The target is a PqqD family protein from a Deltaproteobacteria bacterium.

Target sequence: MRKHKMAELGKIYRRNDNFVFRQIEGETILVPIRGNVGDLDCIYSLNPVGALVWEHLDGSQDLGAIKNRIAAEYDIADDKAETDLLLFIDEMKTIAAVMIPSL

Starting binder sequence: MEVVELTLKQLLRFLRVVYKEPIGIYPVPYRAEKDGDIYIFYFKDLKGKERFIRIKLDEDIFN

Computed backbone of the complex, before any changes:
């Protein structure tokens, strides 16, 4: 369990370009796009910390660095930030919103 | 039971009350209905399965 978490924190992901990030009236949403047309079957909402994570999924930062930024900017215990981040990444992978950067 | 029209902002603020986790992604409901003090929200979960929730809400949360 903890060994798995350590391995995951070293991984690097980037946003999938088929998702667009929008801020509407102070709220943050993700909209999946198929080809050049938006997919309106399902729109997703991100809370403020989720939006911070999304902005830093740029293919250059590992999850450990992103976790440290969460802990620095929010009143979230380090171990809770780690646990919640890993769950969030699993959710993003479920909807294919993140991907491994090209080498 | 009546179909309720909400602005996107109202709906998103409602989702923050329902989801208490500090980091999260939430499907945005595509339909809302009201039955007295109870709201019924219909959404597609992360795996694409259609679901609903029933919740009693104080309308002040939409501000």
């Amino acid at each position: 369990m903890r060994k798995h978490k350590m391995a995951e924190l070293g991984k690097i992901y980037r946003r999938n370009d088929n998702f667009v990030f929008r801020q509407i009236e102070g709220e943050t949403i993700l909209v999946p796009i198929r080809g050049n047309v938006g997919d309106l079957d399902c729109i997703y909402s991100l809370n403020p910390v989720g939006a911070l994570v999304w902005e830093h999924l740029d293919g250059s930062q590992d999850l450990g660095a992103i976790k440290n930024r969460i802990a620095a900017e929010y009143d979230i215990a380090d171990d809770k930030a780690e646990t919640d981040l890993l769950l969030f990444i699993d959710e993003m992978k479920t909807i294919a919103a993140v991907m491994i950067p090209s080498l | 039971m009546e179909v309720v029209e909400l602005t996107l902002k109202q709906l998103l603020r409602f989702l923050r009350v329902v989801y208490k986790e500090p980091i999260g992604i939430y499907p945005v409901p595509y339909r809302a209905e009201k039955d007295g003090d109870i709201y019924i929200f219909y959404f597609k979960d992360l795996k694409g399965k259609e679901r609903f929730i029933r919740i009693k809400l104080d309308e002040d949360i939409f501000n």

All structures and binding outcomes described here come from computation, and none has been measured.

The first design makes the replacement Phe14Ala in the binder's first helix, and the predicted effect is strongly positive. The starting binder has no reliable placement on the target, whereas this one settles into a defined complex. Ala14 makes no lasting contact with the target, so the gain is probably indirect: removing the bulky ring may let the helix or its neighbours sit differently. This design becomes the incumbent.

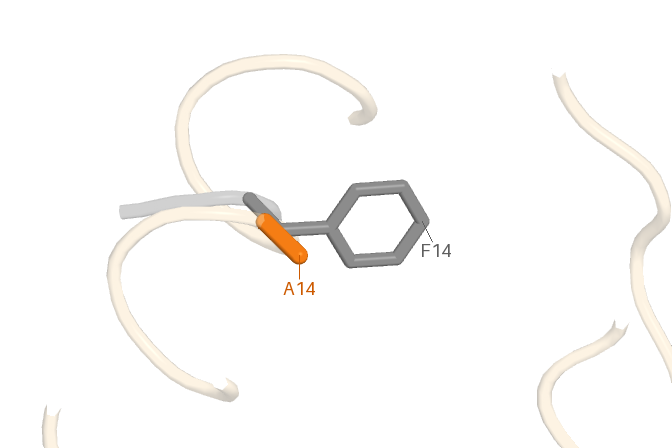
Phe14Ala, with no target residue near enough to draw; close-ups show the old side chain in gray, the new one in orange and target residues in blue. Here and below, any dashes link polar atoms that lie close in one sampled model; the text goes by what most predictions agree on, which may be fewer bonds.

Glu21Tyr with Tyr26Pro is predicted to be very harmful. In the incumbent, binder Glu21 hydrogen-bonds through its backbone to target Asn47, although its charge lies near the like charge of target Asp84. Binder Tyr26, in the first strand, pairs backbone to backbone with target Ser45. With both replaced, the binder cannot be placed reliably. Proline lacks an amide hydrogen and suits strand pairing poorly, which makes it a plausible cause, but Tyr21 may contribute.

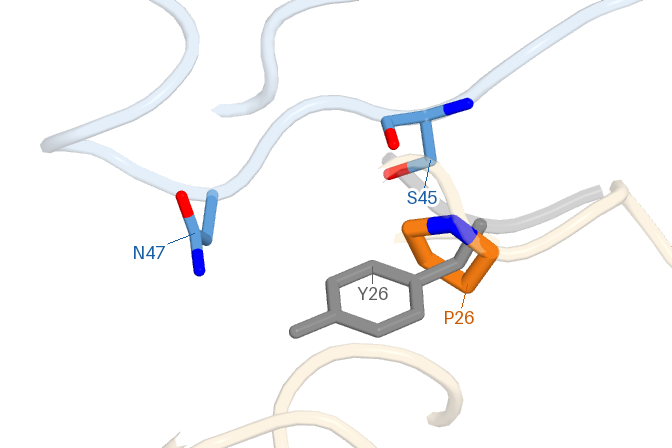
Tyr26Pro beside target Ser45 and Asn47.

A design carrying Leu12Arg and Ile25Val is expected to be a much weaker binder. The binder's Leu12 normally rests against target Glu27 and Ile29, while its Ile25 fits among target Tyr44, Leu46, Phe88, Glu91 and Met92. No dependable complex forms after the change. Arginine puts a charge into a packing position, and valine offers less to a largely hydrophobic pocket; either could account for the loss.

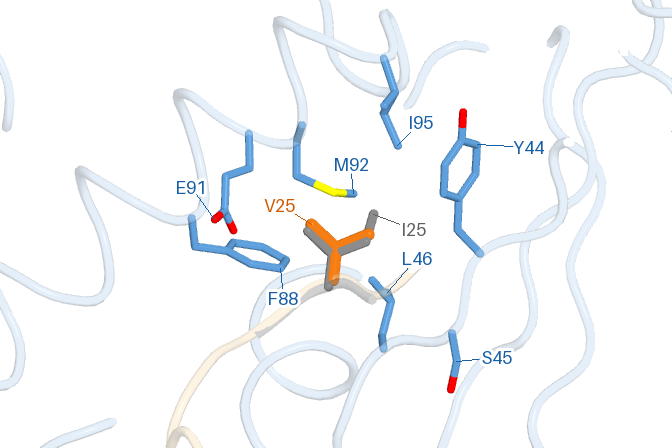
Ile25Val among target Tyr44, Ser45, Leu46, Phe88, Glu91, Met92 and Ile95.

Val3Thr and Val28Ile together are predicted to be harmless, with no clear benefit. Binder position 3 has no persistent target contact in either form. Binder Ile28 keeps the valine's backbone pairing with target Ile43 and its packing on Ile43 and Tyr44, and also reaches Ile29 and Ser45. In the binder helix, Arg13 gains a salt bridge to target Glu25 and Arg16 leans on the same residue. These additions bring no evident advantage, and the incumbent stays.

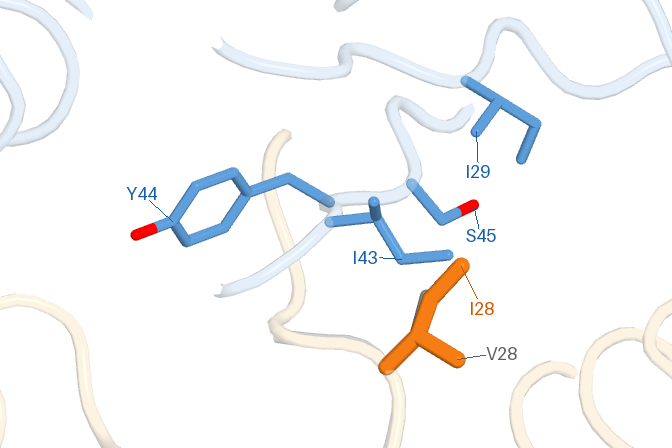
Val28Ile with target Ile29, Ile43, Tyr44 and Ser45.

With Leu12Ala and Leu46Ile, the modelled interaction gets much weaker. Alanine is probably too short to cover target Glu27 and Ile29 as binder Leu12 does. Binder Leu46, in a loop, lies against target Tyr44, Glu91 and Ile95, and isoleucine branches closer to the backbone, so it may fit there differently. The design has no well-defined binding position, and the two replacements cannot be judged separately.

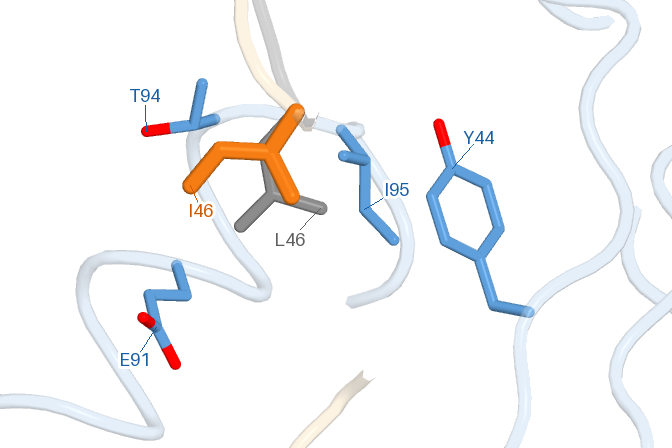
Leu46Ile near target Tyr44, Glu91, Thr94 and Ile95.

The predicted effect of Arg16Lys with Tyr26Val is negative. Binder Arg16 packs against target Glu27 and forms a salt bridge with it. Lysine keeps the packing but trades the bridge for a hydrogen bond to the backbone of target Glu25, a residue that binder Arg13 now bridges to. Binder Val26 preserves the backbone pairing with target Ser45. The lost bridge to Glu27 is a reasonable explanation, though removing the tyrosine ring could also matter.

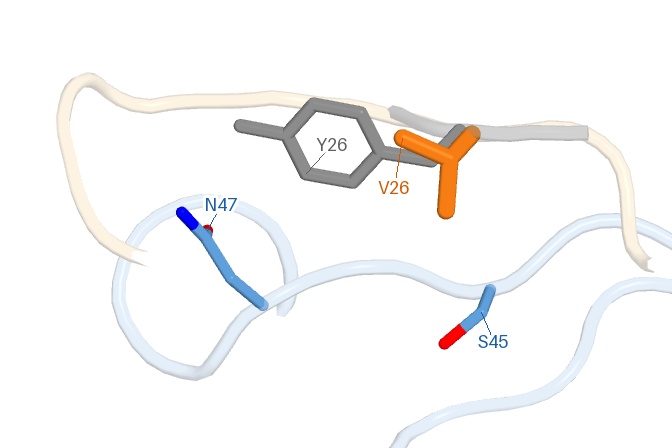
Tyr26Val next to target Ser45 and Asn47.

Gly24Tyr, in the loop before the binder's first strand, is predicted to be harmful. The tyrosine keeps the glycine's backbone pairing with target Asn47, loses a further backbone hydrogen bond to it, and lays its ring against target Val49, Gly50, Asp84 and Phe88. Its neighbours rearrange: binder Pro22 gives up its bond to Asn47, Ile23 gains one but leaves target Leu85, and Tyr26 adds packing and a hydrogen bond with target Ser45. In this sequence, accommodating the ring seems to cost the loop more than the new packing returns.

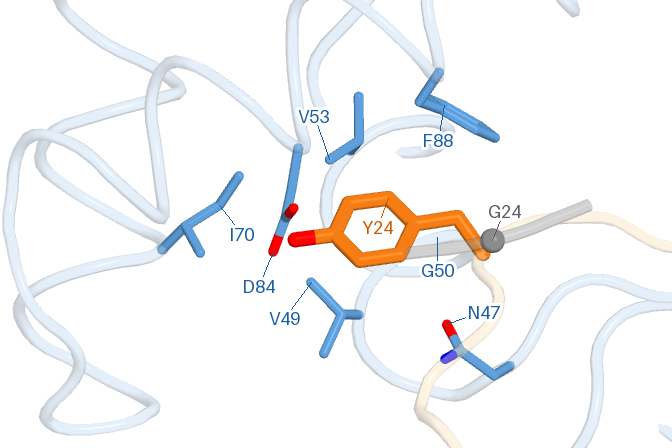
Gly24Tyr with target Asn47, Val49, Gly50, Val53, Ile70, Asp84 and Phe88.

Pro22Arg, in the same binder loop, is expected to give a weaker binder. Arginine retains the backbone hydrogen bond to target Asn47 and exchanges the proline's packing on target Lys80 for a salt bridge with target Glu91. Meanwhile, binder Glu21 loses its own backbone bond to Asn47. Proline may help hold this loop in shape, and the new charge pair apparently does not compensate.

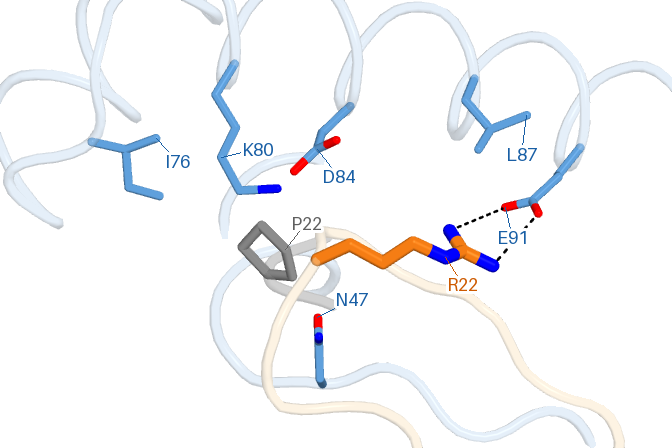
Pro22Arg with target Asn47, Ile76, Lys80, Asp84, Leu87 and Glu91.

When Pro22Lys is combined with Lys44Arg, the modelled interaction gets weaker. Binder Lys22 keeps the backbone bond to target Asn47, but the packing on target Lys80 and the bond from binder Glu21 to Asn47 both disappear, as they do with arginine. Binder position 44, in the third strand and previously without a stable contact, now forms a salt bridge with target Asp41, and binder Tyr26 packs on Asn47. The recurring losses point toward the loop, although Arg44 is not tested alone.

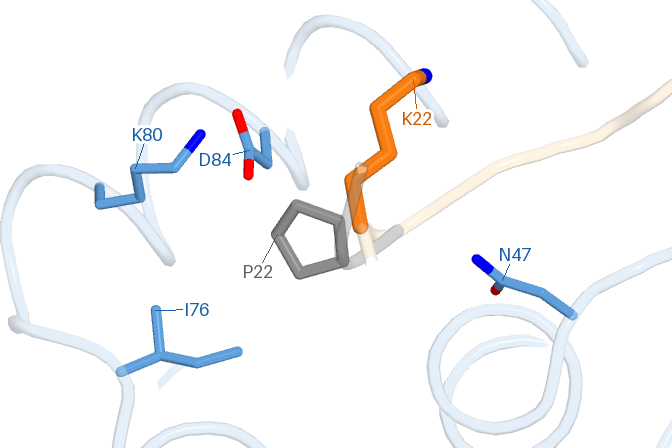
Pro22Lys near target Asn47, Ile76, Lys80 and Asp84.

Val28Ile by itself has an essentially neutral predicted effect. The isoleucine again keeps the backbone pairing with target Ile43 and extends the packing from Ile43 and Tyr44 to Ile29 and Ser45, while binder Lys44 comes to rest on target Cys42. The site appears to accept either branched hydrophobic residue without rewarding the larger. The incumbent keeps valine.

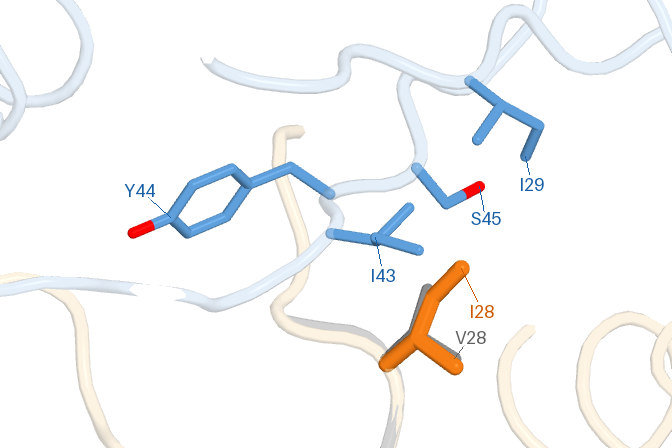
Val28Ile alongside target Ile29, Ile43, Tyr44 and Ser45.

Val28Ala with Leu46Gly is predicted to be severely harmful. In the incumbent, both binder side chains touch target Tyr44, with Val28 also covering Ile43 and Leu46 reaching Glu91 and Ile95. Cutting them back leaves no credible docked arrangement. The likely reason is lost hydrophobic cover around Tyr44, though the share of each replacement is unknown.

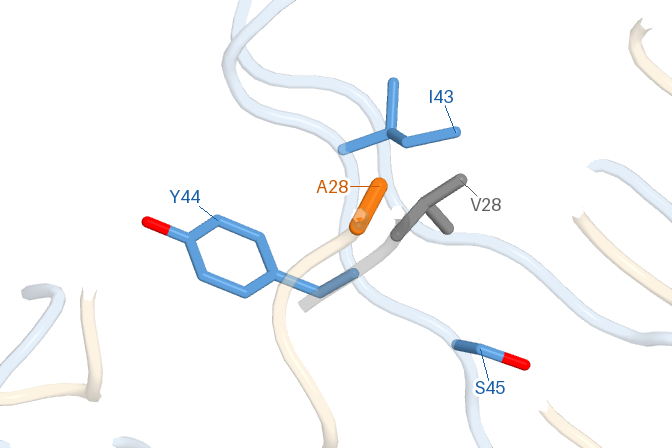
Val28Ala facing target Ile43, Tyr44 and Ser45.

For Ile23Gly, the predicted effect is negative. Binder Ile23 nestles among target Val49, Ile70, Asp84, Leu85 and Phe88, and glycine gives up all of that packing. The binder shifts so that Gly23 hydrogen-bonds through its backbone to target Asn47, while binder Glu21, Pro22 and Gly24 each lose a backbone bond to that residue. This suggests that a hydrophobic side chain in this patch also steadies the surrounding loop.

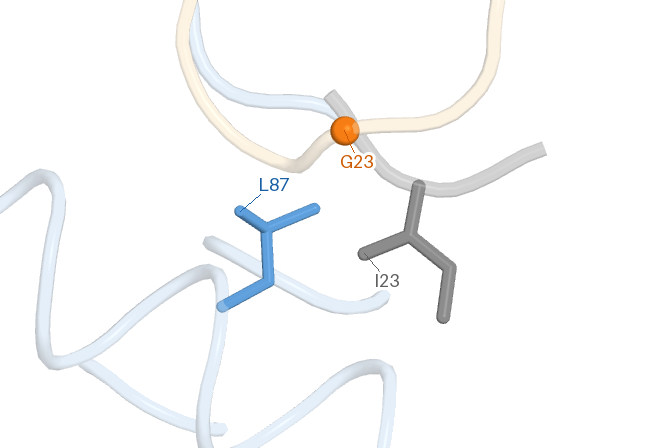
Ile23Gly near target Leu87, with the old binder superimposed on the new pose.

Leu46Asn is expected to make a far weaker binder. Asparagine is close to leucine in size but polar, and with it the binder no longer finds a reliable position on the target. Because this replacement stands alone, it shows that binder position 46 matters in its own right. The surface formed by target Tyr44, Glu91 and Ile95 appears to need a nonpolar partner, despite including an acidic residue.

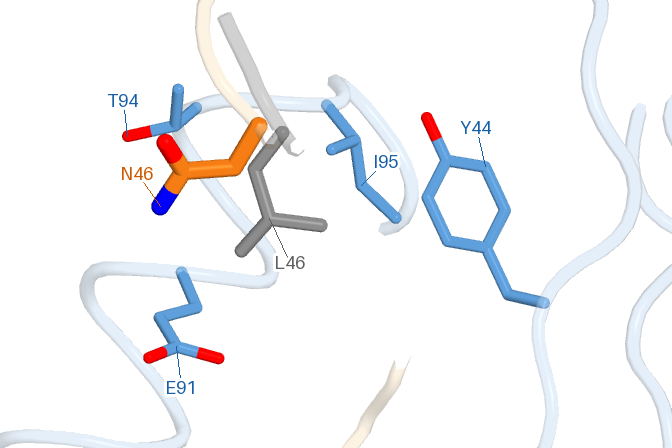
Leu46Asn near target Tyr44, Glu91, Thr94 and Ile95.

Tyr19Arg together with Leu46Met is predicted to be helpful. Binder Tyr19, in the loop after the first helix, has no consistent target contact, whereas arginine forms a salt bridge with target Glu27, hydrogen-bonds to Ser45 and packs on Asn47. Binder Met46 remains hydrophobic and touches the same target residues as leucine: Tyr44, Glu91 and Ile95. Binder Leu8 also gains packing on target Ile43, and Arg13 a salt bridge to target Glu25. Arg19 makes the more visible change, but a better methionine fit cannot be excluded. Both replacements enter the incumbent.

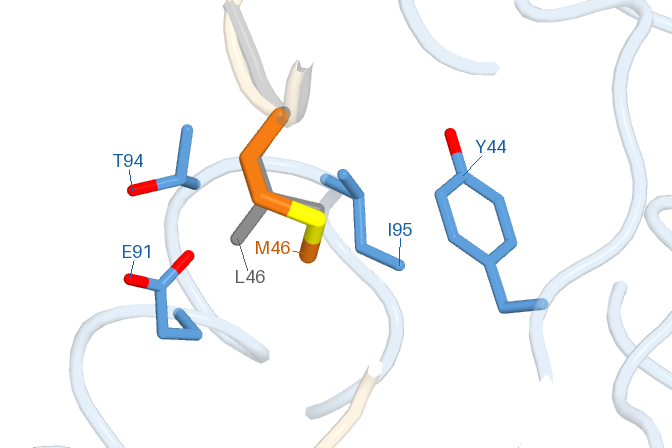
Leu46Met against target Tyr44, Glu91, Thr94 and Ile95.

With Pro22Arg and Gly24Tyr added to this new incumbent, the modelled interaction gets much stronger. Binder Tyr24 keeps the backbone pairing with target Asn47 and packs against Asn47, Val49, Gly50, Val53, Asp84 and Phe88. Binder Arg22 only grazes target Asp84, where the proline packed, and the backbone bond to Asn47 passes from position 22 to binder Ile23. The binder helix gives up some contacts: Leu8 with target Ile43, Leu12 with target Ile24, and Arg16 with the backbone of target Glu25.

Each of these replacements is predicted to be harmful alone in the earlier sequence. Removing the proline may free the loop to seat the tyrosine, or Arg19 and Met46 may have changed what the loop can accept; the designs do not distinguish these explanations. Both replacements are carried forward in the incumbent.

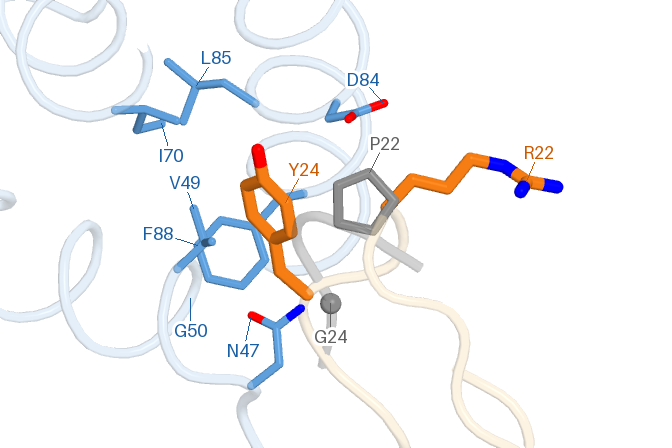
Gly24Tyr and Pro22Arg with target Asn47, Val49, Gly50, Ile70, Asp84, Leu85 and Phe88.

The predicted effect of Ile25Arg is strongly negative. In the incumbent, binder Ile25 sits among target Tyr44, Leu46, Phe88 and Glu91, and with arginine there is no convincing complex. Although Glu91 could in principle pair with a positive charge, the pocket is mostly hydrophobic and probably cannot house such a long, charged side chain.

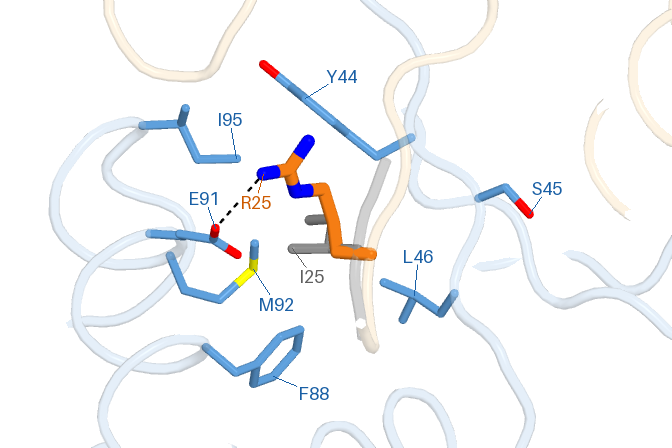
Ile25Arg among target Tyr44, Ser45, Leu46, Phe88, Glu91, Met92 and Ile95.

A design with Arg16Tyr and Arg22His is expected to be a weaker binder. Binder Tyr16 still packs on target Glu27, but offers a neutral hydrogen bond in place of the salt bridge. Binder His22 only brushes target Lys80, Asp84 and Leu87, and binder Glu21 loses its backbone bond to target Asn47. As with Lys16, the decline accompanies loss of the bridge to Glu27, but here too a second replacement could be responsible.

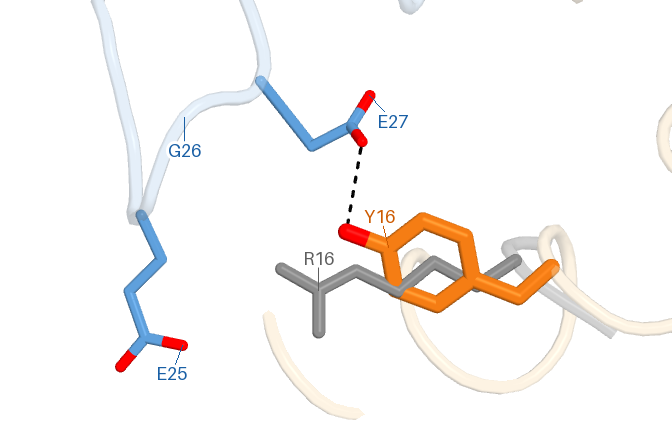
Arg16Tyr beside target Glu25, Gly26 and Glu27.

Glu21Lys is predicted to be very harmful. Binder Glu21 hydrogen-bonds through its backbone to target Asn47, while lysine instead forms a salt bridge with target Glu91. The loop rearranges: binder Arg22 bonds to Asn47 and packs on target Ile76, and binder Ile23 loses its bond to Asn47 and takes over the contact with target Val49 from Tyr24. Binder Arg19 also loses its salt bridge to target Glu27. The new charge pair seems to draw the loop away from a better arrangement, and the incumbent is retained.

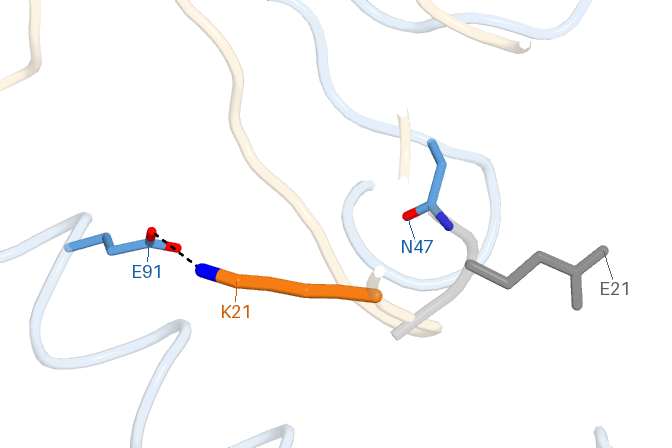
Glu21Lys with target Asn47 and Glu91.

The best design overall carries Phe14Ala, Tyr19Arg, Pro22Arg, Gly24Tyr and Leu46Met. It has a confidently modelled interface and is expected to be a much stronger binder than the starting sequence.

Final binder sequence: MEVVELTLKQLLRALRVVRKERIYIYPVPYRAEKDGDIYIFYFKDMKGKERFIRIKLDEDIFN

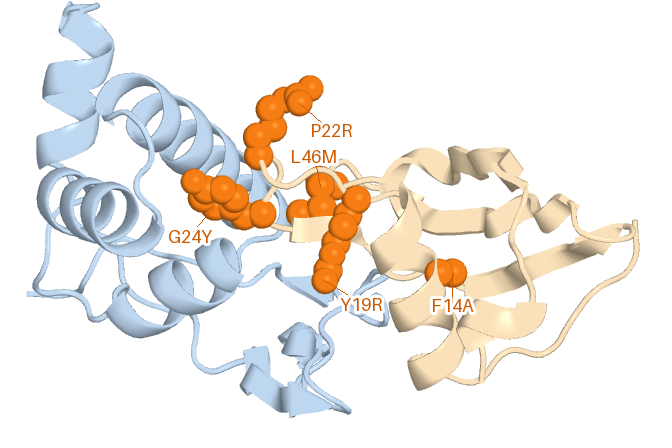
The whole final complex, with the target in pale blue, the binder in pale orange and side chains that differ from the start as orange spheres.

The predictions favor a binder that runs its backbone along target Ile43, Ser45 and Asn47, pairing through binder positions 28, 26 and 24, with further backbone bonds to Asn47 from positions 21 and 23. Around this they favor hydrophobic side chains: isoleucine at 25 for the pocket by target Tyr44, Leu46 and Phe88, methionine or leucine at 46 against Tyr44 and Ile95, and valine or isoleucine at 28. The patch around target Val49 and Phe88 appears to need a sizeable side chain, supplied first by binder Ile23 and later by Tyr24, which pays off only in the sequence that also has Arg19, Arg22 and Met46. At target Glu27, the favored arrangement has arginines at binder positions 16 and 19, with Leu12 packed alongside, although none of these is tested alone. Away from the interface, alanine is strongly favored over phenylalanine at binder position 14.

The predictions argue against a charge at binder position 25, a polar residue at 46, glycine at 23 and, less certainly, proline at 26. They also discourage reaching for target Glu91 with positive residues in the binder's 21–22 loop. Every docked design that loses the backbone bond from binder position 21 to target Asn47 is predicted to bind more weakly, even where it gains a salt bridge.